Binding the UBN2 domain-containing protein of Vitis vinifera poses a problem of mixed chemistry. The site is largely helical, and its nonpolar side chains lie among acidic and basic ones, so a binder must cover hydrophobic surface while leaving charged groups paired or in contact with water.

Target sequence: MKENETIVEMITRFTDIVNGLKALGKTLKESEKVMKILRSLPSKWHTNVTAIQEAKDLTKLPMEELIGSLMTYEINLTKKL

Starting design, a 93-residue minibinder: DIGELNLILDLLYQIIGVFQSKMKDPGNLAAVNEPKSIVQDVANGADAKEALKKLDKIVKKHVGSPKEAQQIINLFIMGITWLDDWLKRMANQ

Backbone model:
Amino acid sequence: MKENETIVEMITRFTDIVNGLKALGKTLKESEKVMKILRSLPSKWHTNVTAIQEAKDLTKLPMEELIGSLMTYEINLTKKL
Amino acid sequence: DIGELNLILDLLYQIIGVFQSKMKDPGNLAAVNEPKSIVQDVANGADAKEALKKLDKIVKKHVGSPKEAQQIINLFIMGITWLDDWLKRMANQ
């Protein structure tokens, strides 16, 4: 329920902090950002996370593509409700 | 969910690492470790606004660049506010 709305908020908060760290000289690799997001997701997302991990090379997955996949999955969860 | 908490804490510890790298006095072991204690206190229910007042003072005192001090303070604001919001969400379940 509220968790669907918080995924977008969570990614926004994460991105803002990462950008601030970058401004101070701390750069996270794209793959690290992707892995941190995937690890942070609630258990109801585990099927989608497993599918992403099996279908994609996480070392090359852009954050924008990850966000798109998560938003598509979020829509599908809403339809089943 | 616990996964989001782990992300929040991981980022807060990275902010602490940046603070430590920018300290003008990194041999001051009390100051080096104090932000971690404050973050842990908030995770255990301490008042977030008081924690941010403490962090503001510590960062301004120990980081030589006023610009970098404010950038670090802004990062702590974002991370502690996120932690506080998460704790409030969990309390409502």
């Amino acid at each position: 329920m509220k968790e669907n709305e918080t995924i977008v908020e969570m990614i926004t908060r994460f991105t803002d902090i990462v950008n601030g760290l970058k401004a101070l000289g701390k750069t996270l690799k794209e793959s690290e950002k992707v892995m941190k997001i995937l690890r942070s997701l609630p258990s109801k997302w585990h099927t989608n996370v497993t599918a992403i991990q099996e279908a994609k090379d996480l070392t090359k997955l852009p954050m924008e593509e990850l966000i798109g996949s998560l938003m598509t999955y979020e829509i599908n969860l809403t339809k089943k409700l | 969910d616990i996964g989001e908490l782990n992300l929040i804490l991981d980022l807060l510890y990275q902010i602490i690492g940046v603070f430590q790298s920018k300290m003008k006095d990194p041999g001051n072991l009390a100051a080096v470790n104090e932000p971690k204690s404050i973050v842990q206190d908030v995770a255990n229910g301490a008042d977030a606004k008081e924690a941010l007042k403490k962090l503001d003072k510590i960062v301004k005192k120990h980081v030589g660049s006023p610009k970098e001090a404010q950038q670090i303070i802004n990062l702590f604001i974002m991370g502690i506010t996120w932690l506080d919001d998460w704790l409030k969400r969990m309390a409502n379940q």

All structures and outcomes described here are computed predictions, not measurements, and real binding may differ. Each mutant is made from, and compared with, the current lead, which is initially the starting design. Mutations are always in the binder, which meets the target mainly through helices 1 and 4.

## Mutant 1

Following Leu7Asn and Ile72Ala, the complex is predicted to be about equally stable. On helix 1, Leu7 rests against target Met10, Phe14, Lys36 and Ser40. Asparagine gives up the first two but hydrogen-bonds to Ser40 and the Lys36 backbone, which may compensate. On helix 4, position 72 only grazes target Leu24 with either side chain. Neither mutation is kept.

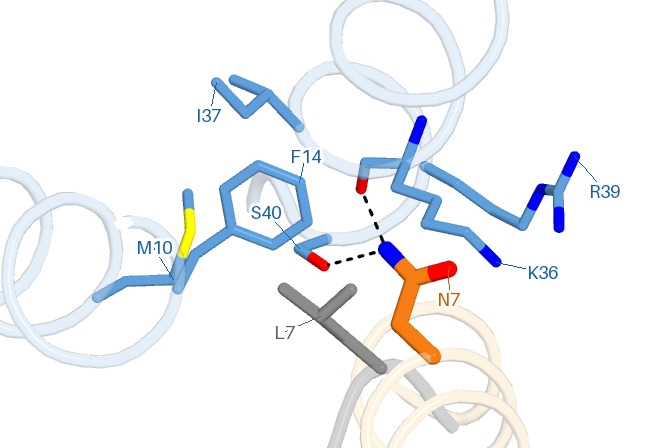
Leu7Asn beside target Met10, Phe14, Lys36 and Ser40, with the old side chain gray, the new one orange and target residues blue. Here and below, any dashes link polar atoms that lie close in one sampled model; only those that persist from model to model count as bonds in the text.

## Mutant 2

The Met78Lys mutant is expected to bind about as tightly as the current lead. Like methionine, this helix 4 lysine lies against target Asp16 and Ile17, and it adds a salt bridge to Asp16. The cost of desolvating the charges may cancel that gain. The lead is unchanged.

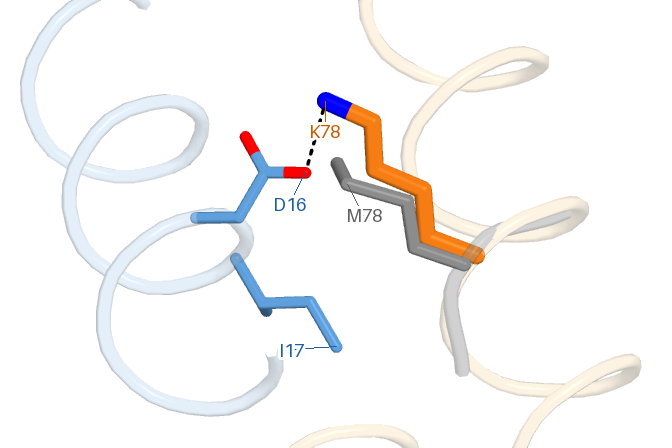
Met78Lys with target Asp16 and Ile17.

## Mutant 3

If Ser21Lys and Ile38Thr are made, predicted binding stays about level. Neither position 21 on helix 1 nor position 38 on helix 2 has a persistent target contact before or after, which probably explains the tolerance. Both mutations are set aside.

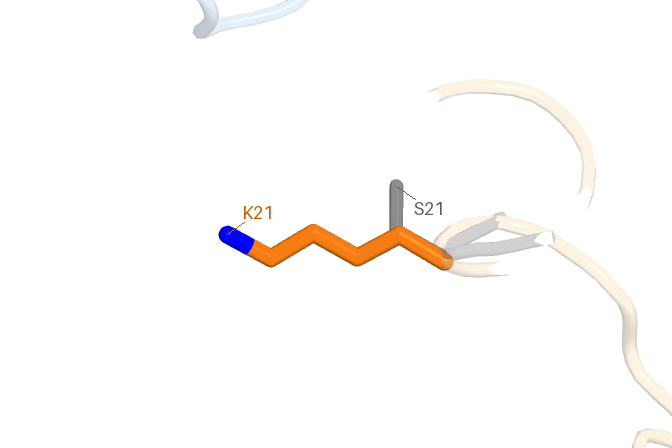
Ser21Lys, with no target residue near enough to draw.

## Mutant 4

If Ile77Thr is introduced, the computed verdict for binding is essentially no change. Although it belongs to helix 4, position 77 does not steadily engage the target with either residue, so its polarity seems to matter little. Ile77 stays.

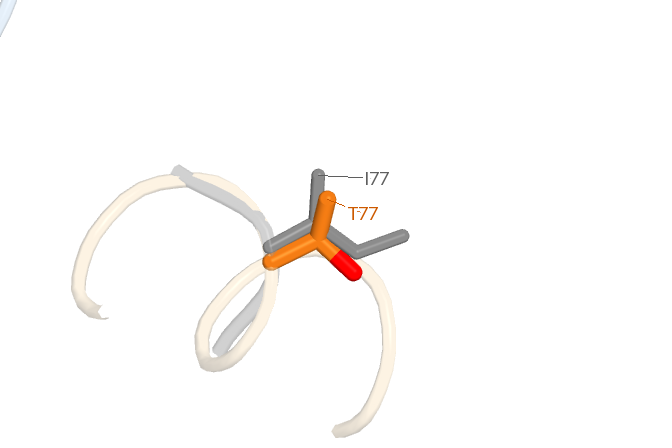
Ile77Thr, with no target residue within drawing range.

## Mutant 5

Following Gln71Trp and Gly79Lys, the modelled complex is far less stable. In the lead's helix 4, Gln71 contacts target Leu24 and Gly79 brushes target Ile17. The mutant cannot be placed reliably, so its contacts are unknown. Added bulk, or a charge beside nonpolar surface, could be responsible, but the mutations cannot be separated. Both are discarded.

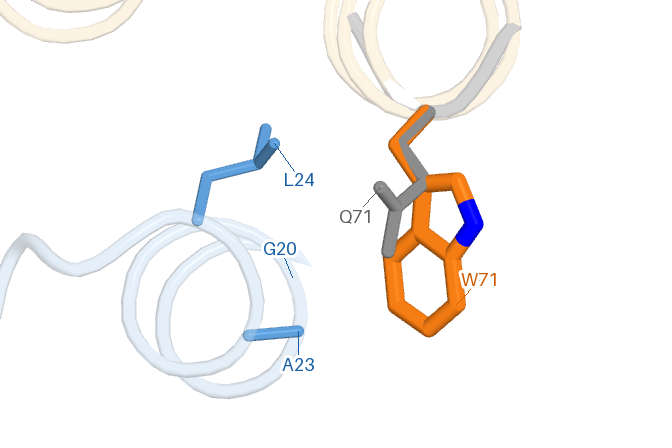
Gln71Trp, overlaid on the earlier design's pose, with target Gly20, Ala23 and Leu24.

## Mutant 6

The Trp82Met mutant is predicted to bind less tightly than the current lead. From helix 4, Trp82 spans target Met10, Arg13, Phe14 and Ile17, whereas methionine retains only Arg13. A slender, flexible chain apparently cannot replace the broad indole ring over this patch. Trp82 is retained.

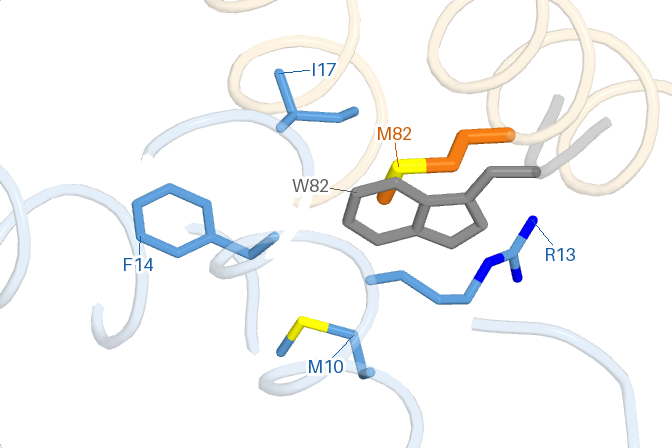
Trp82Met with target Met10, Arg13, Phe14 and Ile17.

## Mutant 7

If Gln14Met and Leu75Val are made, predicted binding goes up. On helix 1, Gln14 only skims the target, while methionine settles against target Leu21, Leu28 and Lys36, plausibly because it suits their hydrocarbon surfaces better than an amide does. On helix 4, the shorter Val75 keeps target Gly20 but loses Ile17 and Leu21. Elsewhere, target Leu24 gains contact with binder Ile72 and a backbone hydrogen bond from binder Lys22. The double mutant becomes the current lead.

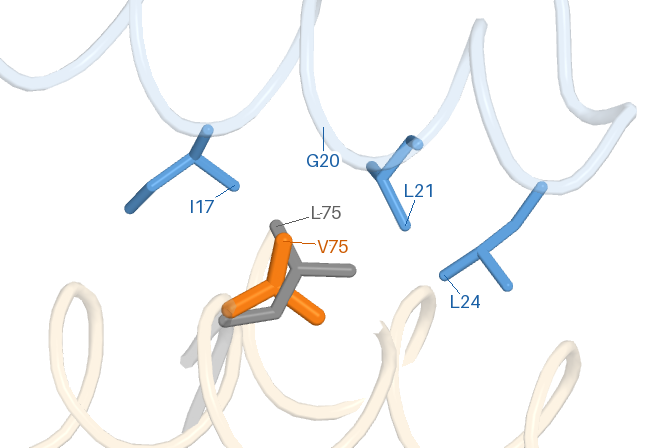
Leu75Val with target Ile17, Gly20, Leu21 and Leu24.

## Mutant 8

If Leu7Trp and Lys22Trp are introduced, the prediction is severely impaired binding. In the lead's helix 1, Leu7 fits against target Phe14, Lys36 and Ser40, and Lys22 bonds to the backbone of target Leu24. No dependable arrangement emerges for the mutant. Crowding at position 7 is plausible, though neither tryptophan is tested alone. The lead stands.

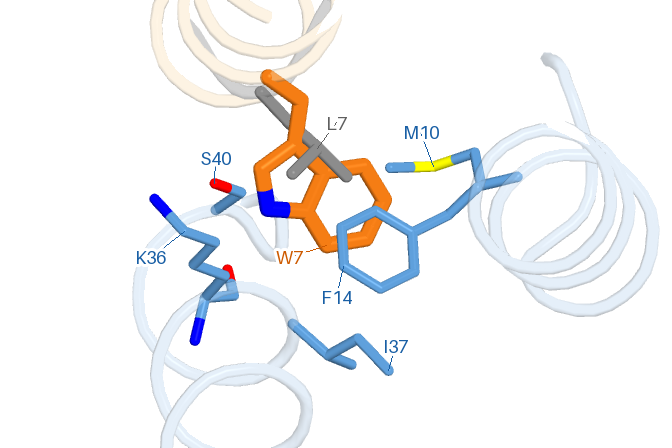
Leu7Trp with target Met10, Phe14, Lys36 and Ser40.

## Mutant 9

Following Ile72Asp and Gly79Val, the complex is expected to be about as stable as before. On helix 4, Asp72 largely withdraws from target Leu24, while Val79 makes fuller contact with target Ile17. Binder Ile15 and Val75 also reach target Leu21. Nonpolar gains and losses may balance, and neither mutation is carried forward.

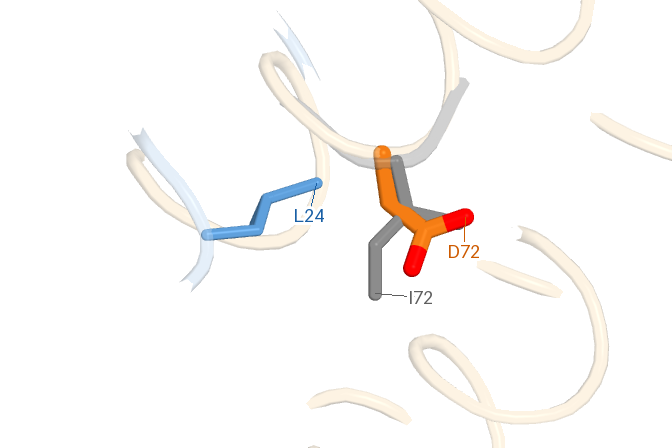
Ile72Asp with target Leu24.

## Mutant 10

The mutant carrying Pro35Ala and Val75Leu is predicted to bind about as tightly as the current lead. Position 35 on helix 2 makes no lasting target contact. Leu75 regains target Ile17 and Leu21, while target Leu24 loses its hydrogen bond from binder Lys22 and its contact with binder Ile72. This tolerated reversal suggests that Gln14Met supplied the gain in mutant 7. The lead is unchanged.

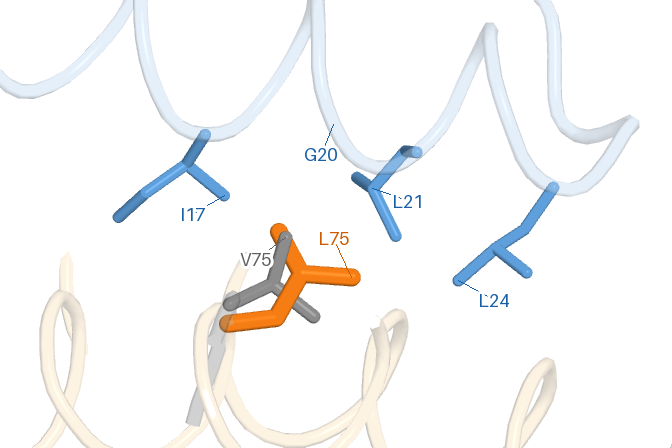
Val75Leu with target Ile17, Gly20, Leu21 and Leu24.

## Mutant 11

If Ser65Asp and Thr81Ser are made, computed binding holds roughly steady. Position 65 occupies a loop with no regular target partner, and position 81 on helix 4 only brushes target Arg13 as either residue. Both appear peripheral, and neither mutation is adopted.

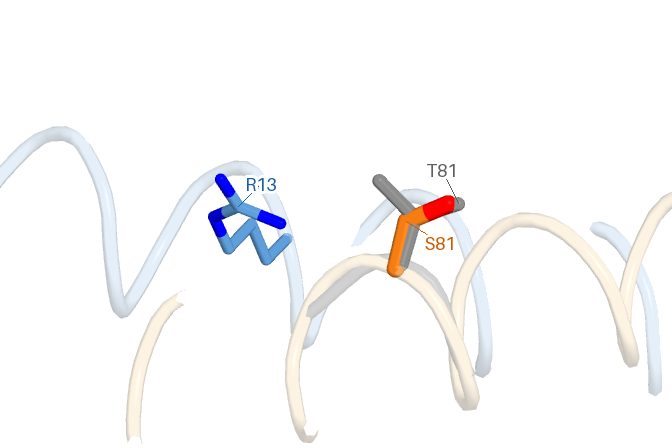
Thr81Ser with target Arg13.

## Mutant 12

If Val18Arg and Met78Lys are introduced, the predicted result is improved binding. On helix 1, Arg18 keeps valine's contacts with target Leu24 and Lys26, presumably through its hydrocarbon stem, but loses Leu21. Lys78 again forms a salt bridge with target Asp16, and binder Val75 gains target Ile17. Met78Lys alone was neutral in the starting design, which hints at a role for Arg18 or the combination, although the contacts do not settle this. Both mutations enter the current lead.

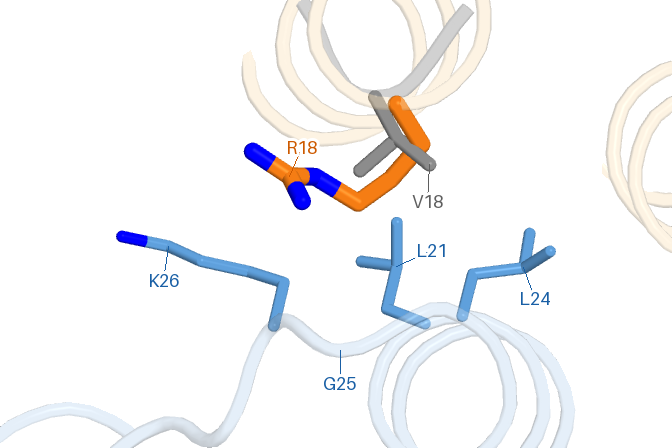
Val18Arg with target Leu21, Leu24, Gly25 and Lys26.

## Mutant 13

Following Ile72Arg and Arg89Tyr, the complex is predicted to be much less stable. In the lead's helix 4, Ile72 leans on target Leu24 and Arg89 forms a salt bridge with target Glu5. The mutant has no trustworthy placement, leaving the cause unresolved. Earlier mutants tolerate alanine and aspartate at position 72, so merely losing isoleucine is an unlikely explanation. Both mutations are dropped.

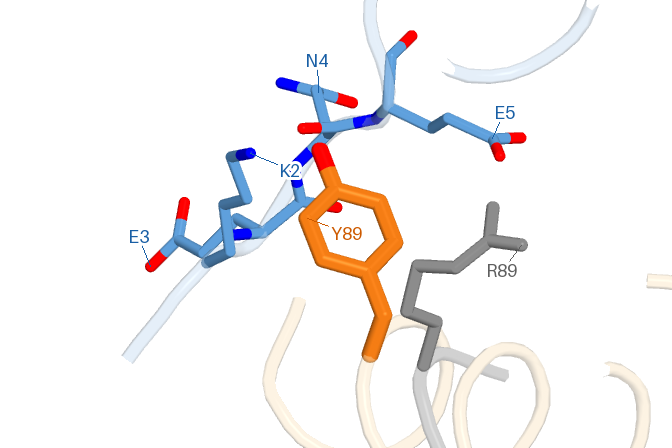
Arg89Tyr, overlaid on the earlier design's pose, with target Lys2, Glu3, Asn4 and Glu5.

## Mutant 14

The Lys22Phe mutant has about the same modelled affinity as the current lead. On helix 1, phenylalanine lies against target Leu24, which Lys22 by now only grazes. Binder Arg18 gains a hydrogen bond to that leucine's backbone, but binder Gln71 loses contact with it. Interactions seem to be merely redistributed, and Lys22 stays.

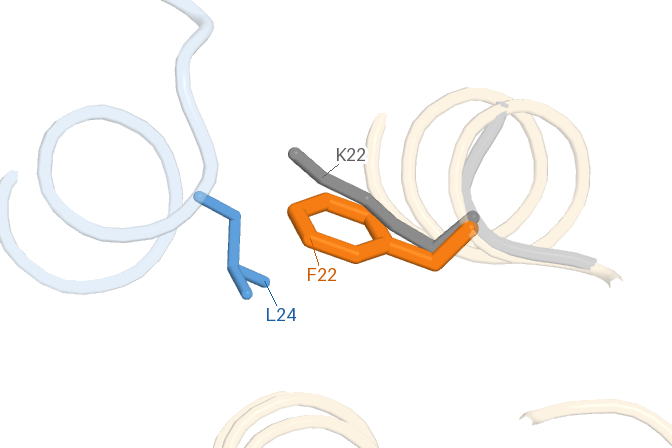
Lys22Phe with target Leu24.

## Mutant 15

If Leu7Ile is made, predicted binding goes down. Both isomers contact target Phe14, Lys36 and Ser40, so the immediate partners do not explain the decline. Farther away, binder Asp1 loses target Pro42, and binder Lys78 loses its salt bridge to target Asp16. Branching nearer the backbone may shift how helix 1 sits. Leu7 is retained.

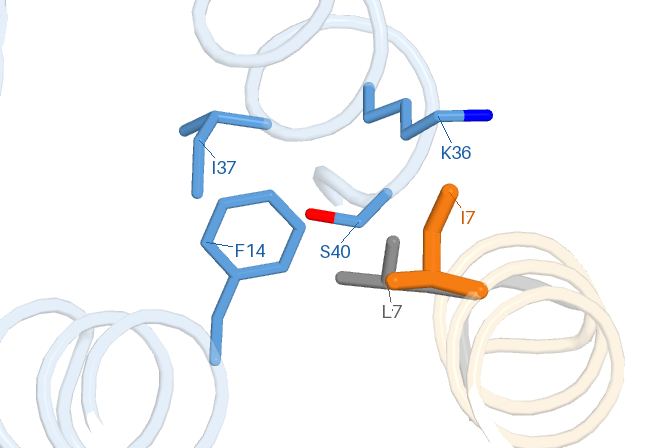
Leu7Ile with target Phe14, Lys36, Ile37 and Ser40.

## Mutant 16

If Asp1Ser and Val75Leu are introduced, binding is expected to be impaired. In the binder's N-terminal loop, position 1 keeps target Pro42, but its hydrogen bond moves from the backbone of target Ser43 to that of Ser40. Leu75 adds target Leu21, while binder Arg89 loses its salt bridge to target Glu5. Since Leu75 was tolerated earlier, Asp1Ser is a reasonable suspect, though the background differs. Neither is kept.

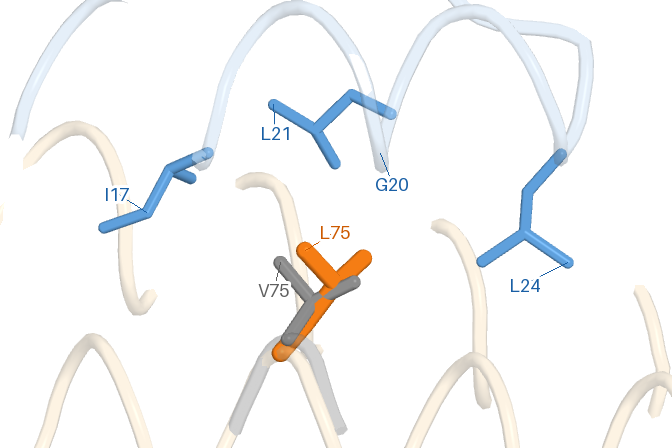
Val75Leu beside target Ile17, Gly20, Leu21 and Leu24.

## Mutant 17

Following Glu4Phe, the computed stability of the complex is about the same. On helix 1, Glu4 touches target Met10 and shares a backbone hydrogen bond with target Ser40, but lies near the like charge of target Glu5. Phenylalanine removes that pairing and covers target Met10, Ser40, Leu41 and Pro42. Loss of the hydrogen bond may offset these gains. Glu4 remains.

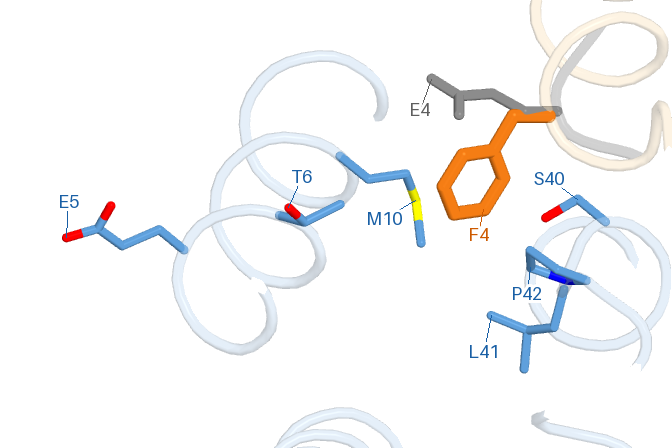
Glu4Phe with target Glu5, Met10, Ser40, Leu41 and Pro42.

## Mutant 18

The mutant carrying Glu4Gly and Val75Asp is predicted to bind far less tightly than the current lead. Its position on the target is uncertain. Aspartate would put a charge where Val75 meets target Ile17 and Gly20, while glycine removes the side chain beside target Met10 and may loosen helix 1. Either could contribute, and both are discarded.

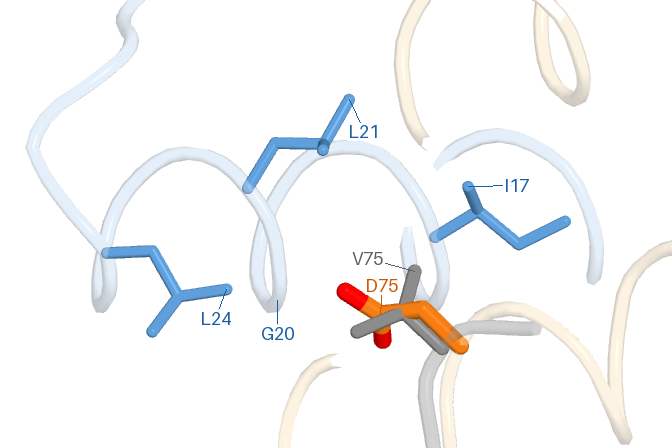
Val75Asp with target Ile17, Gly20, Leu21 and Leu24.

## Mutant 19

If Arg89Phe is made, predicted binding rises. This helix 4 position exchanges its salt bridge with target Glu5 for contact with Lys2 and Glu3 in the target's N-terminal loop. Charged residues also offer methylene groups, and covering these with a ring may be worth more than the ion pair. The mutation is carried forward.

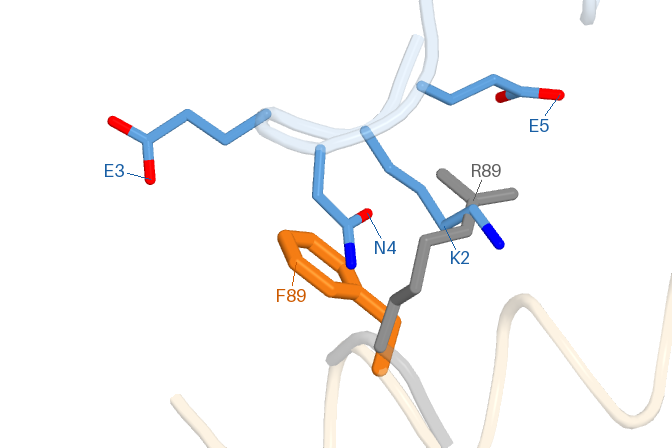
Arg89Phe with target Lys2, Glu3, Asn4 and Glu5.

## What the predictions favor

Mutant 19 is the best design overall and is predicted to bind far better than the starting design. It carries Gln14Met, Val18Arg, Leu75Val, Met78Lys and Arg89Phe.

Final sequence: DIGELNLILDLLYMIIGRFQSKMKDPGNLAAVNEPKSIVQDVANGADAKEALKKLDKIVKKHVGSPKEAQQIINVFIKGITWLDDWLKFMANQ

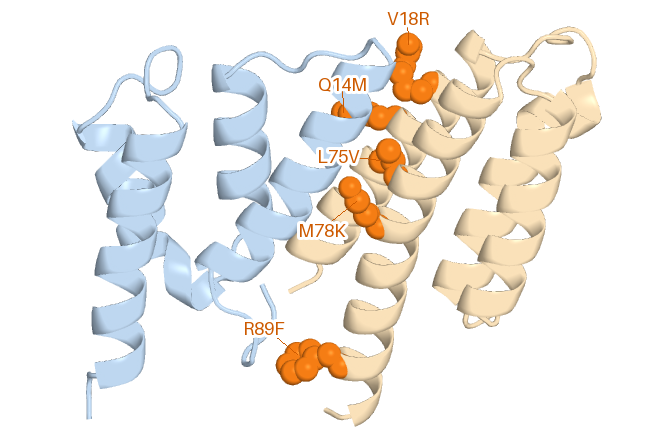
The final complex, with the target pale blue, the binder pale orange and side chains that differ from the start as orange spheres.

The predictions favor a nonpolar core shaped to target Phe14, Ile17 and Leu21. Binder helix 1 supplies leucines at positions 7 and 11 and methionine at 14. Helix 4 supplies an aliphatic residue such as valine at 75 and the broad tryptophan ring at 82, while phenylalanine at 89 extends the interface to the target's N-terminal loop.

Around this core, the favored design pairs binder Asp10 with target Lys36, binder Asp85 with target Arg13, and binder Asp1 with the backbone of target Ser43. Long basic side chains at binder positions 18 and 78 are favored together, although the Lys78 salt bridge is absent from the final model.

The predictions disfavor isoleucine at binder position 7 and methionine at 82. Paired mutations also caution, less specifically, against tryptophans at 7 and 22, Trp71 with Lys79, Arg72 with Tyr89, and Gly4 with Asp75. Overall, they appear to reward side chains that fit the target's nonpolar surface, while an extra contact or salt bridge alone often brings no expected gain.